# A nanobody against an ASCH domain protein

The target was an ASCH domain protein, and the binder was a nanobody (VHH). The site spanned several strands, the adjoining loops and part of a helix, mixing hydrophobic and charged side chains.

Target sequence: MAMRHELKTVNPWFTDIIEGRRDFDVRKNDRGYSVGDLLVLREWTGSNYTARKVEKVVKYILRGEDFSEGVKPGYVVLGF

Starting nanobody: EVQLVESGGGVVQPGGSLRLSCAASGSTFGLAPRAWYRQAPGKQRELVALILGNTFIRSADSVKGRFTISRVNAKDTVYLQMNSLRPEDTALYYCYMRTSRTSSSGAYWGQGTLVTVSS

Computed backbone of the complex, before any changes:
Amino acid sequence: MAMRHELKTVNPWFTDIIEGRRDFDVRKNDRGYSVGDLLVLREWTGSNYTARKVEKVVKYILRGEDFSEGVKPGYVVLGF
Amino acid sequence: EVQLVESGGGVVQPGGSLRLSCAASGSTFGLAPRAWYRQAPGKQRELVALILGNTFIRSADSVKGRFTISRVNAKDTVYLQMNSLRPEDTALYYCYMRTSRTSSSGAYWGQGTLVTVSS
């Protein structure tokens, strides 16, 4: 079953994602992400959400445990 | 069956360049994580460069500024452009892929292509 995750995303990463310059997000692996899950990335100012959000389907996952030289253990890279 | 085939290794003088290629076959893999590792004689295998998607890229400090990983997704092929080669870059270079088809496994290795940097 695909899960829906609402995530705070700060700039410049939010804008880079919207504009196609960034196709990943790095997160603490605290929710059990899976390929096929829906990420609802909501633009965050540090204090408030803005009106902007974007939905992305997780296509690839890289766990820090599998690539510790490039990703801290306990974290995941979510590719979309 | 998934297969990874490296090519482009050879003998080159210090300061020279080589481009390694790694073609994946057996299915279409899209933007799956791809990497290059290397193993010099008497040393442990080490990550050289990794790409996930088109924009998540990581490289070992020892090769930053000299080696560039890239991919052409229509060919399921990843490349390693190696510039300003040094004798310490001499190693067997392996390509690596982790598929998203299983949540816990799916690691694939090539057979390796030898790079020798010497005069």
């Amino acid at each position: 079953m695909a899960m829906r995750h609402e995530l705070k995303t700060v700039n410049p990463w939010f804008t880079d994602i919207i504009e196609g310059r960034r196709d990943f997000d790095v997160r603490k692996n605290d929710r059990g992400y899976s390929v096929g899950d829906l990420l609802v990335l909501r633009e965050w100012t540090g204090s408030n959400y803005t009106a902007r959000k974007v939905e992305k389907v997780v296509k690839y996952i890289l766990r820090g445990e599998d690539f510790s030289e490039g990703v801290k253990p306990g974290y995941v890279v979510l590719g979309f | 069956e998934v297969q990874l085939v490296e090519s482009g290794g050879g003998v080159v003088q210090p300061g020279g360049s080589l481009r390694l290629s790694c073609a994946a076959s057996g299915s279409t893999f899209g933007l799956a994580p791809r990497a290059w590792y290397r193993q010099a004689p008497g040393k442990q295998r080490e990550l050289v460069a990794l790409i996930l998607g088109n924009t998540f890229i990581r490289s070992a400090d020892s090769v930053k500024g000299r080696f560039t990983i890239s991919r052409v997704n229509a060919k399921d092929t990843v490349y390693l452009q190696m510039n300003s080669l040094r004798p310490e870059d001499t190693a067997l270079y392996y390509c690596y892929m982790r598929t998203s088809r299983t949540s816990s496994s799916g690691a694939y290795w090539g057979q390796g292509t030898l790079v020798t940097v010497s005069s």

All structures and outcomes here came from computational prediction, not measurement. Numbering runs sequentially along each chain rather than following an antibody scheme. Each step made swaps in the incumbent, the best binder up to that point.

## The binder's arginines and the hydrophobic patch

Step 1 combined R58→K in CDR2 with R98→F in CDR3, probably giving a worse binder by prediction. Binder R58 had rested against target G70, while R98 formed a salt bridge with target D66, near the like-charged R63. The variant could not be placed reliably. Phenylalanine cannot form that bridge, but neither swap could be blamed separately.

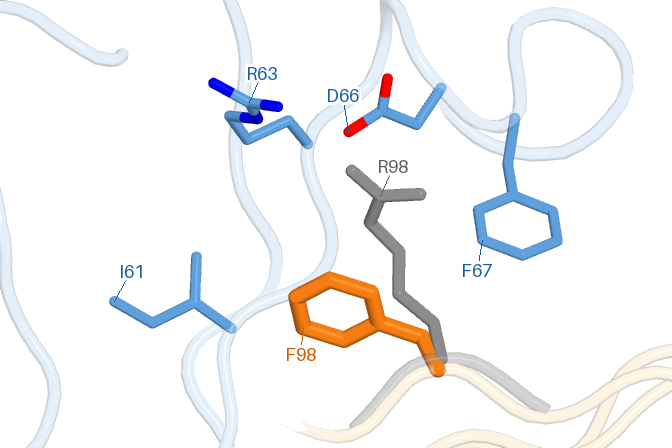
R98→F near target R63, D66 and F67, overlaid on the earlier pose, with the old side chain gray, the new orange and the target blue. The close-ups each come from a single predicted structure, whose polar contacts are dashed; the text goes by what most predictions agree on, which may be fewer bonds.

Step 2 tried R58→S alone, and predicted binding deteriorated relative to the incumbent. Serine still touched target G70 and even added a hydrogen bond to its backbone. That bond apparently did not make up for losing the long arginine side chain.

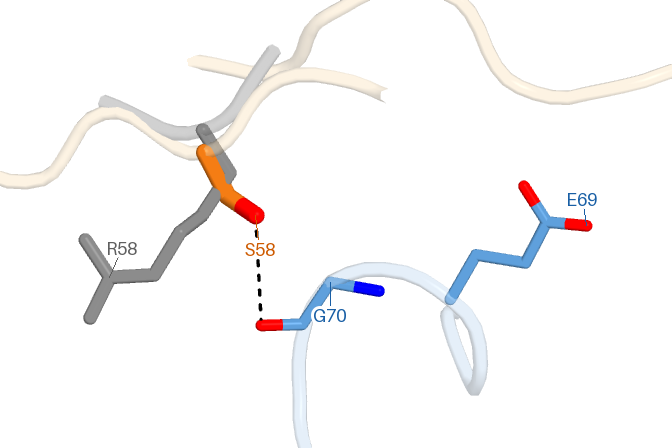
R58→S beside target E69 and G70.

In step 3, F56→L in CDR2 produced much looser predicted binding. The binder's phenylalanine had nestled against target F24, V71 and V77, and with leucine no dependable pose emerged. Leucine is also hydrophobic, so the ring's size and flat shape probably mattered.

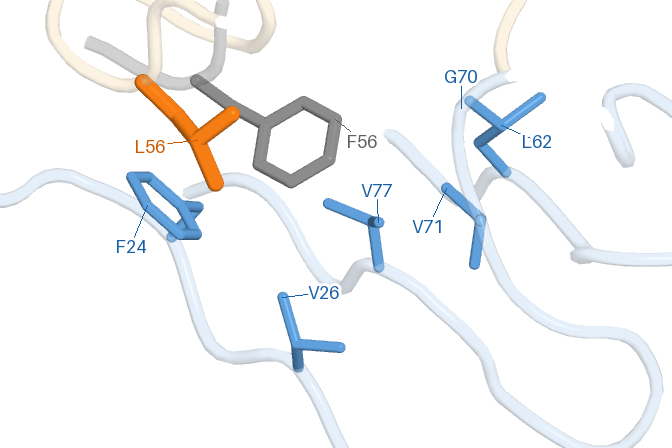
F56→L among target F24, V71 and V77.

Step 4 paired A35→Y in CDR1 with R98→E, and the computed effect was strongly negative. Binder A35 had only grazed target F67, and the variant's placement was uncertain. Tyrosine may have crowded that spot, or glutamate may have repelled R98's former partner, target D66.

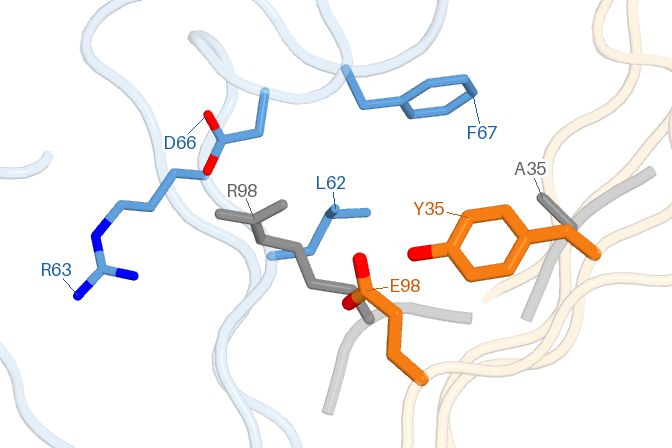
R98→E and A35→Y near target R63, D66 and F67.

With R58→G in step 5, predicted binding got much worse. Glycine left no side chain to lie against target G70, and no convincing complex formed. Since serine had cost less, side-chain contact or a less flexible backbone seemed useful here.

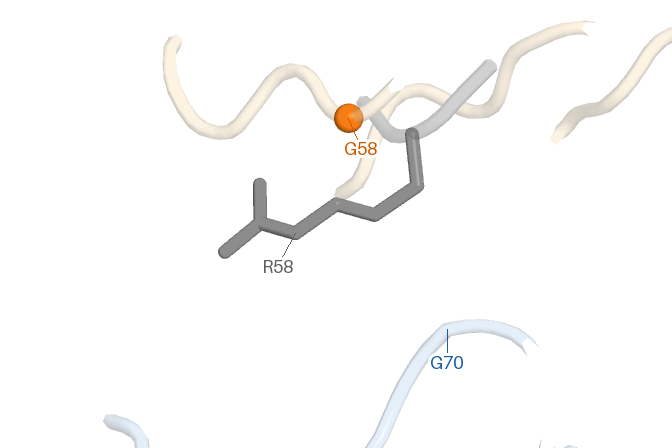
R58→G beside target G70.

## CDR3 and the surface around target L62

Step 6, S103→G in CDR3, was probably a neutral change according to the prediction. Serine had merely brushed target R63, and glycine made no consistent contact, so there was apparently little to lose.

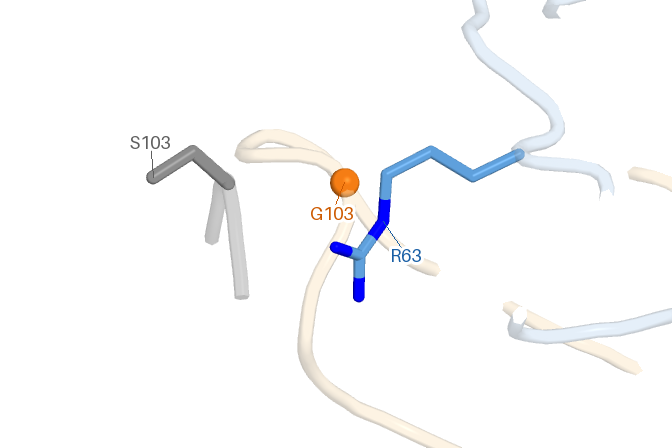
S103→G near target R63.

Step 7 made L50→V and F56→W in CDR2, and modelled binding deteriorated sharply. Binder L50 had lain against target L62 and F67, beside the patch covered by F56. The variant had no trustworthy pose. Valine may have been too short or tryptophan too bulky, and the pairing left this open.

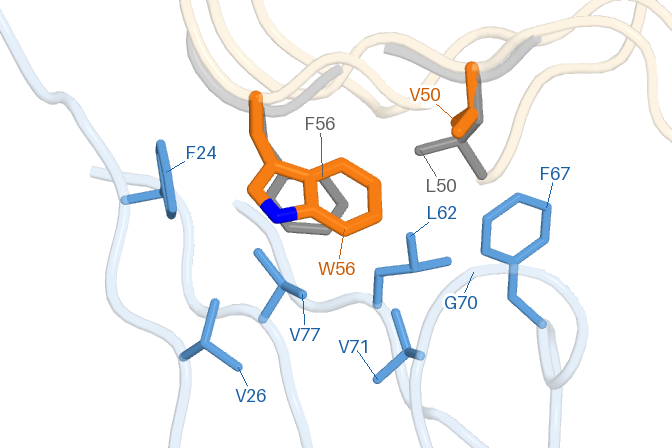
F56→W and L50→V near target F24, L62, F67, V71 and V77.

In step 8, S100→H in CDR3 produced about equivalent predicted binding. Serine had touched target Y60 and hydrogen-bonded to the backbone of K59, whereas histidine held no lasting contact. The serine's interactions therefore seemed dispensable.

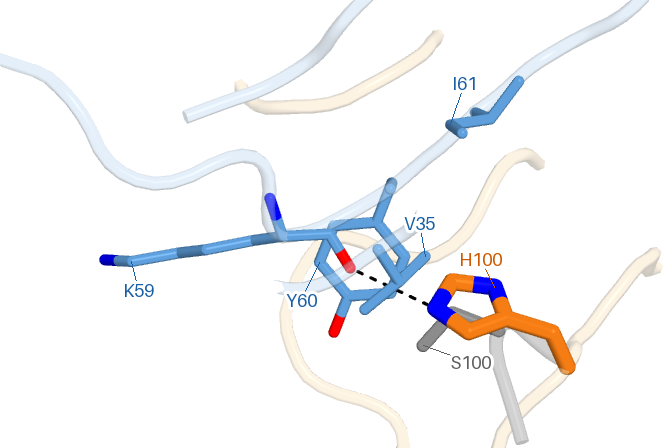
S100→H near target K59 and Y60.

Step 9 joined L50→M with L52→Y in CDR2, and the predicted effect was heavily negative. Both leucines had contacted target L62, with binder L52 also reaching target V77. No reliable pose remained. A large, polar-tipped tyrosine might fit poorly there, although methionine could also have been responsible.

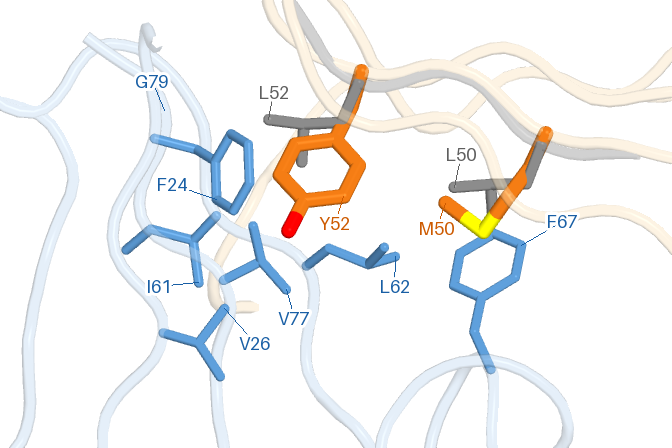
L52→Y and L50→M, overlaid on the earlier pose, near target L62, F67 and V77.

## Around target D23

When it came to step 10, G53→L in CDR2 with Y96→H in CDR3, predicted binding got better. Binder G53 had scarcely reached target D23, whereas leucine settled against D23, G79 and F80. Histidine gave up the tyrosine's contact with target F67.

Elsewhere, binder L31 and A32 left target Y60, and L31 met target K59 instead. Binder T55 gained contact with target R21, and S100 a backbone hydrogen bond to target Y60. The leucine's added packing was a plausible cause, but was never tested alone. Both swaps entered the incumbent.

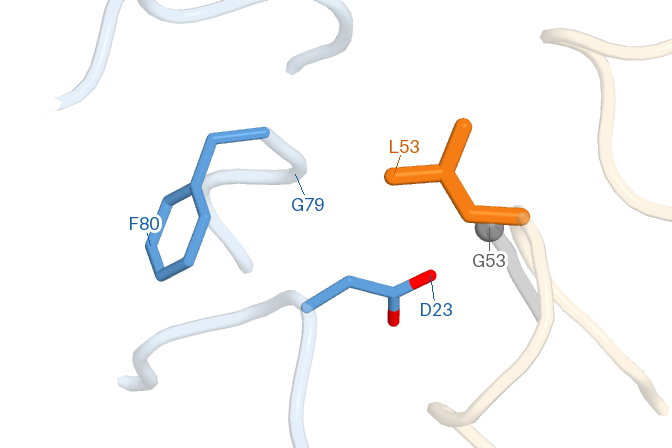
G53→L against target D23, G79 and F80.

Step 11, N54→Y with T55→L in CDR2, probably gave a far worse binder by prediction. Binder N54 had made a backbone hydrogen bond to target D23. T55 had lain along target R21 to F24, bonding to both the side chain and backbone of D23. The variant lacked a credible pose. Leucine has no hydroxyl to sustain that network, though the tyrosine may also have interfered.

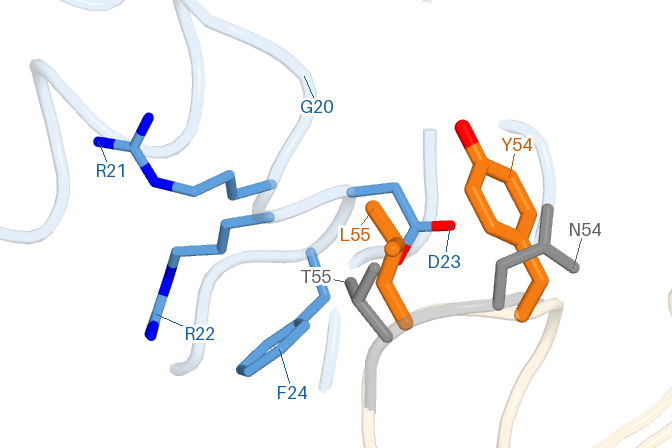
T55→L and N54→Y, overlaid on the earlier pose, near target R21, R22, D23 and F24.

Step 12 combined L52→P with N54→Y, and computed binding deteriorated greatly. Binder L52 had been touching target Y60, L62 and V77, and again the placement was unresolved. Proline may have distorted CDR2 and disturbed N54's bond to target D23, but the tyrosine, shared with step 11, was also suspect.

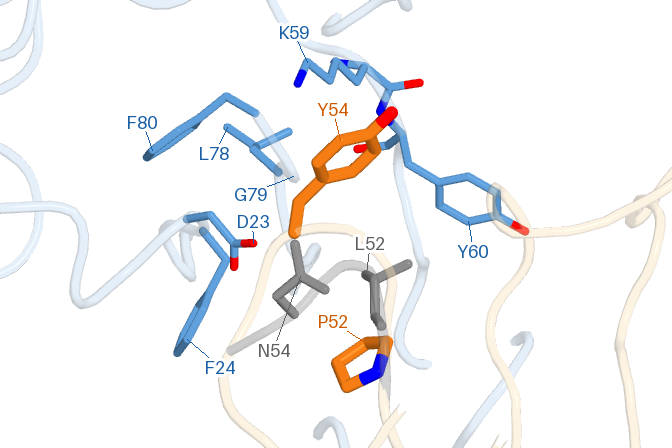
L52→P and N54→Y, overlaid on the earlier pose, near target D23, F24 and Y60.

## The hydrophobic patch and target Y60

In step 13, F56→Y produced far looser predicted binding. Tyrosine kept target F24 and V77, exchanged V71 for V26 and hydrogen-bonded to the G70 backbone. Meanwhile, binder L47 lost target F67 and binder L53 lost target F80. Accommodating one hydroxyl apparently disturbed the wider fit, at a cost the new bond could not repay.

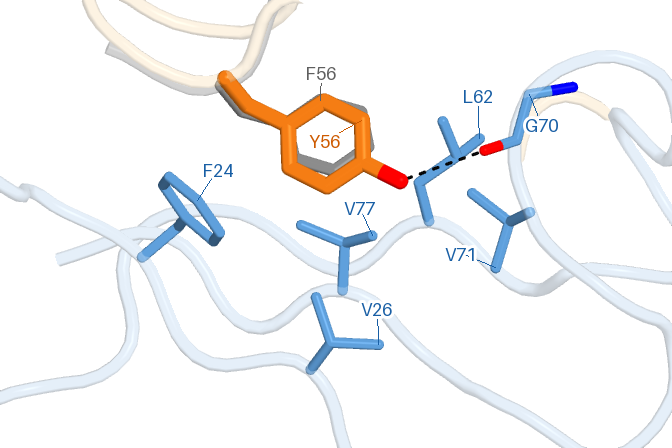
F56→Y among target F24, V26, G70, V71 and V77.

Step 14 coupled F56→L with R98→I, and the modelled effect was severely negative. The swaps removed the ring facing target F24, V71 and V77, and an arginine now hydrogen-bonded to the target D66 backbone. No pose was convincing. F56→L alone had been very costly in step 3, so the isoleucine's share was unclear.

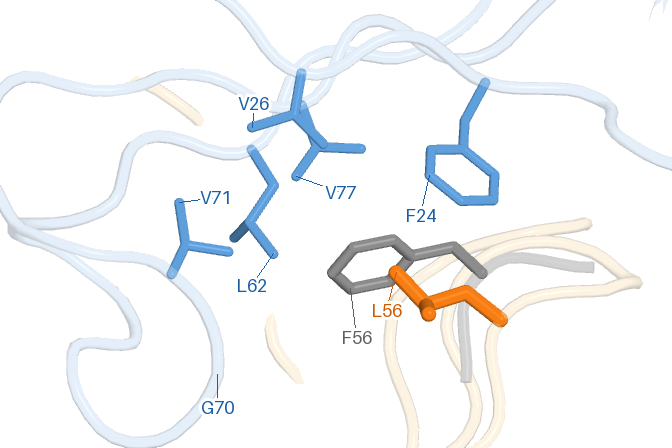
F56→L near target F24, L62, V71 and V77.

As for step 15, L31→S in CDR1, predicted binding got better. Leucine had leaned on target K59, whereas serine touched Y60. A small polar residue may have suited this spot, although the contacts did not clearly explain the gain. The swap was kept.

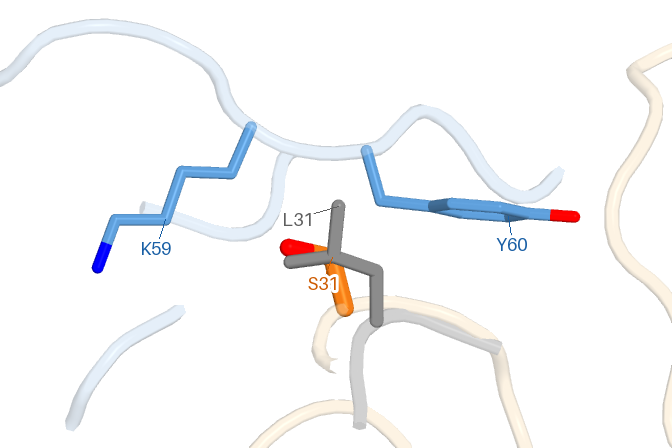
L31→S beside target K59 and Y60.

Step 16, L50→F in CDR2, probably made a better binder, going by the prediction. Leucine had by then been touching only target F67, while phenylalanine reached both L62 and F67. The larger ring presumably filled this hydrophobic space more fully. Binder S31 lost its contact with target Y60, but the swap was carried forward.

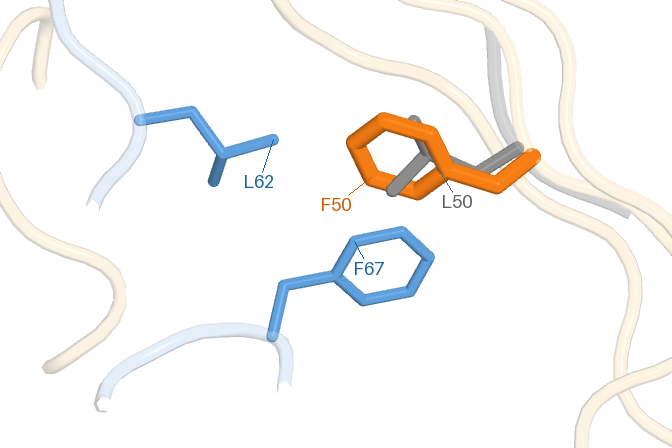
L50→F against target L62 and F67.

## What the target wanted

The best design carried L31→S, L50→F, G53→L and Y96→H. It was predicted to bind far better than the starting nanobody, with a confidently modelled interface.

Final nanobody: EVQLVESGGGVVQPGGSLRLSCAASGSTFGSAPRAWYRQAPGKQRELVAFILLNTFIRSADSVKGRFTISRVNAKDTVYLQMNSLRPEDTALYYCHMRTSRTSSSGAYWGQGTLVTVSS

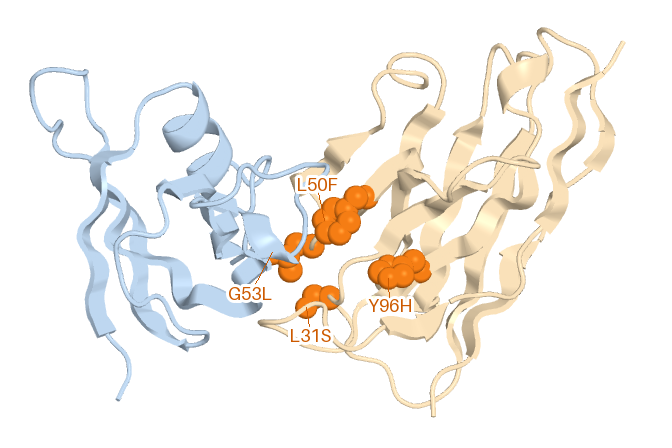
The final complex, with the target pale blue, the binder pale orange and side chains that differ from the start as orange spheres.

The predictions favored an interface carried by CDR2, with closely fitted hydrophobic side chains. Binder position 56 needed phenylalanine against target F24, V71 and V77, and position 50 preferred phenylalanine against target L62 and F67. Leucines at binder 52 and 53 extended the packing to target Y60 and F80, although neither was tested alone.

Around that core, the favored design kept binder N54 and T55 bonded to target D23, R58 along target G70 and R98 near target D66. Of these, only R58 was changed in isolation. Serine was preferred to leucine at binder 31, while positions 100 and 103 tolerated the swaps tried.

The predictions argued against shortening R58, replacing F56 with leucine or tyrosine, and trading a good fit for an extra hydrogen bond.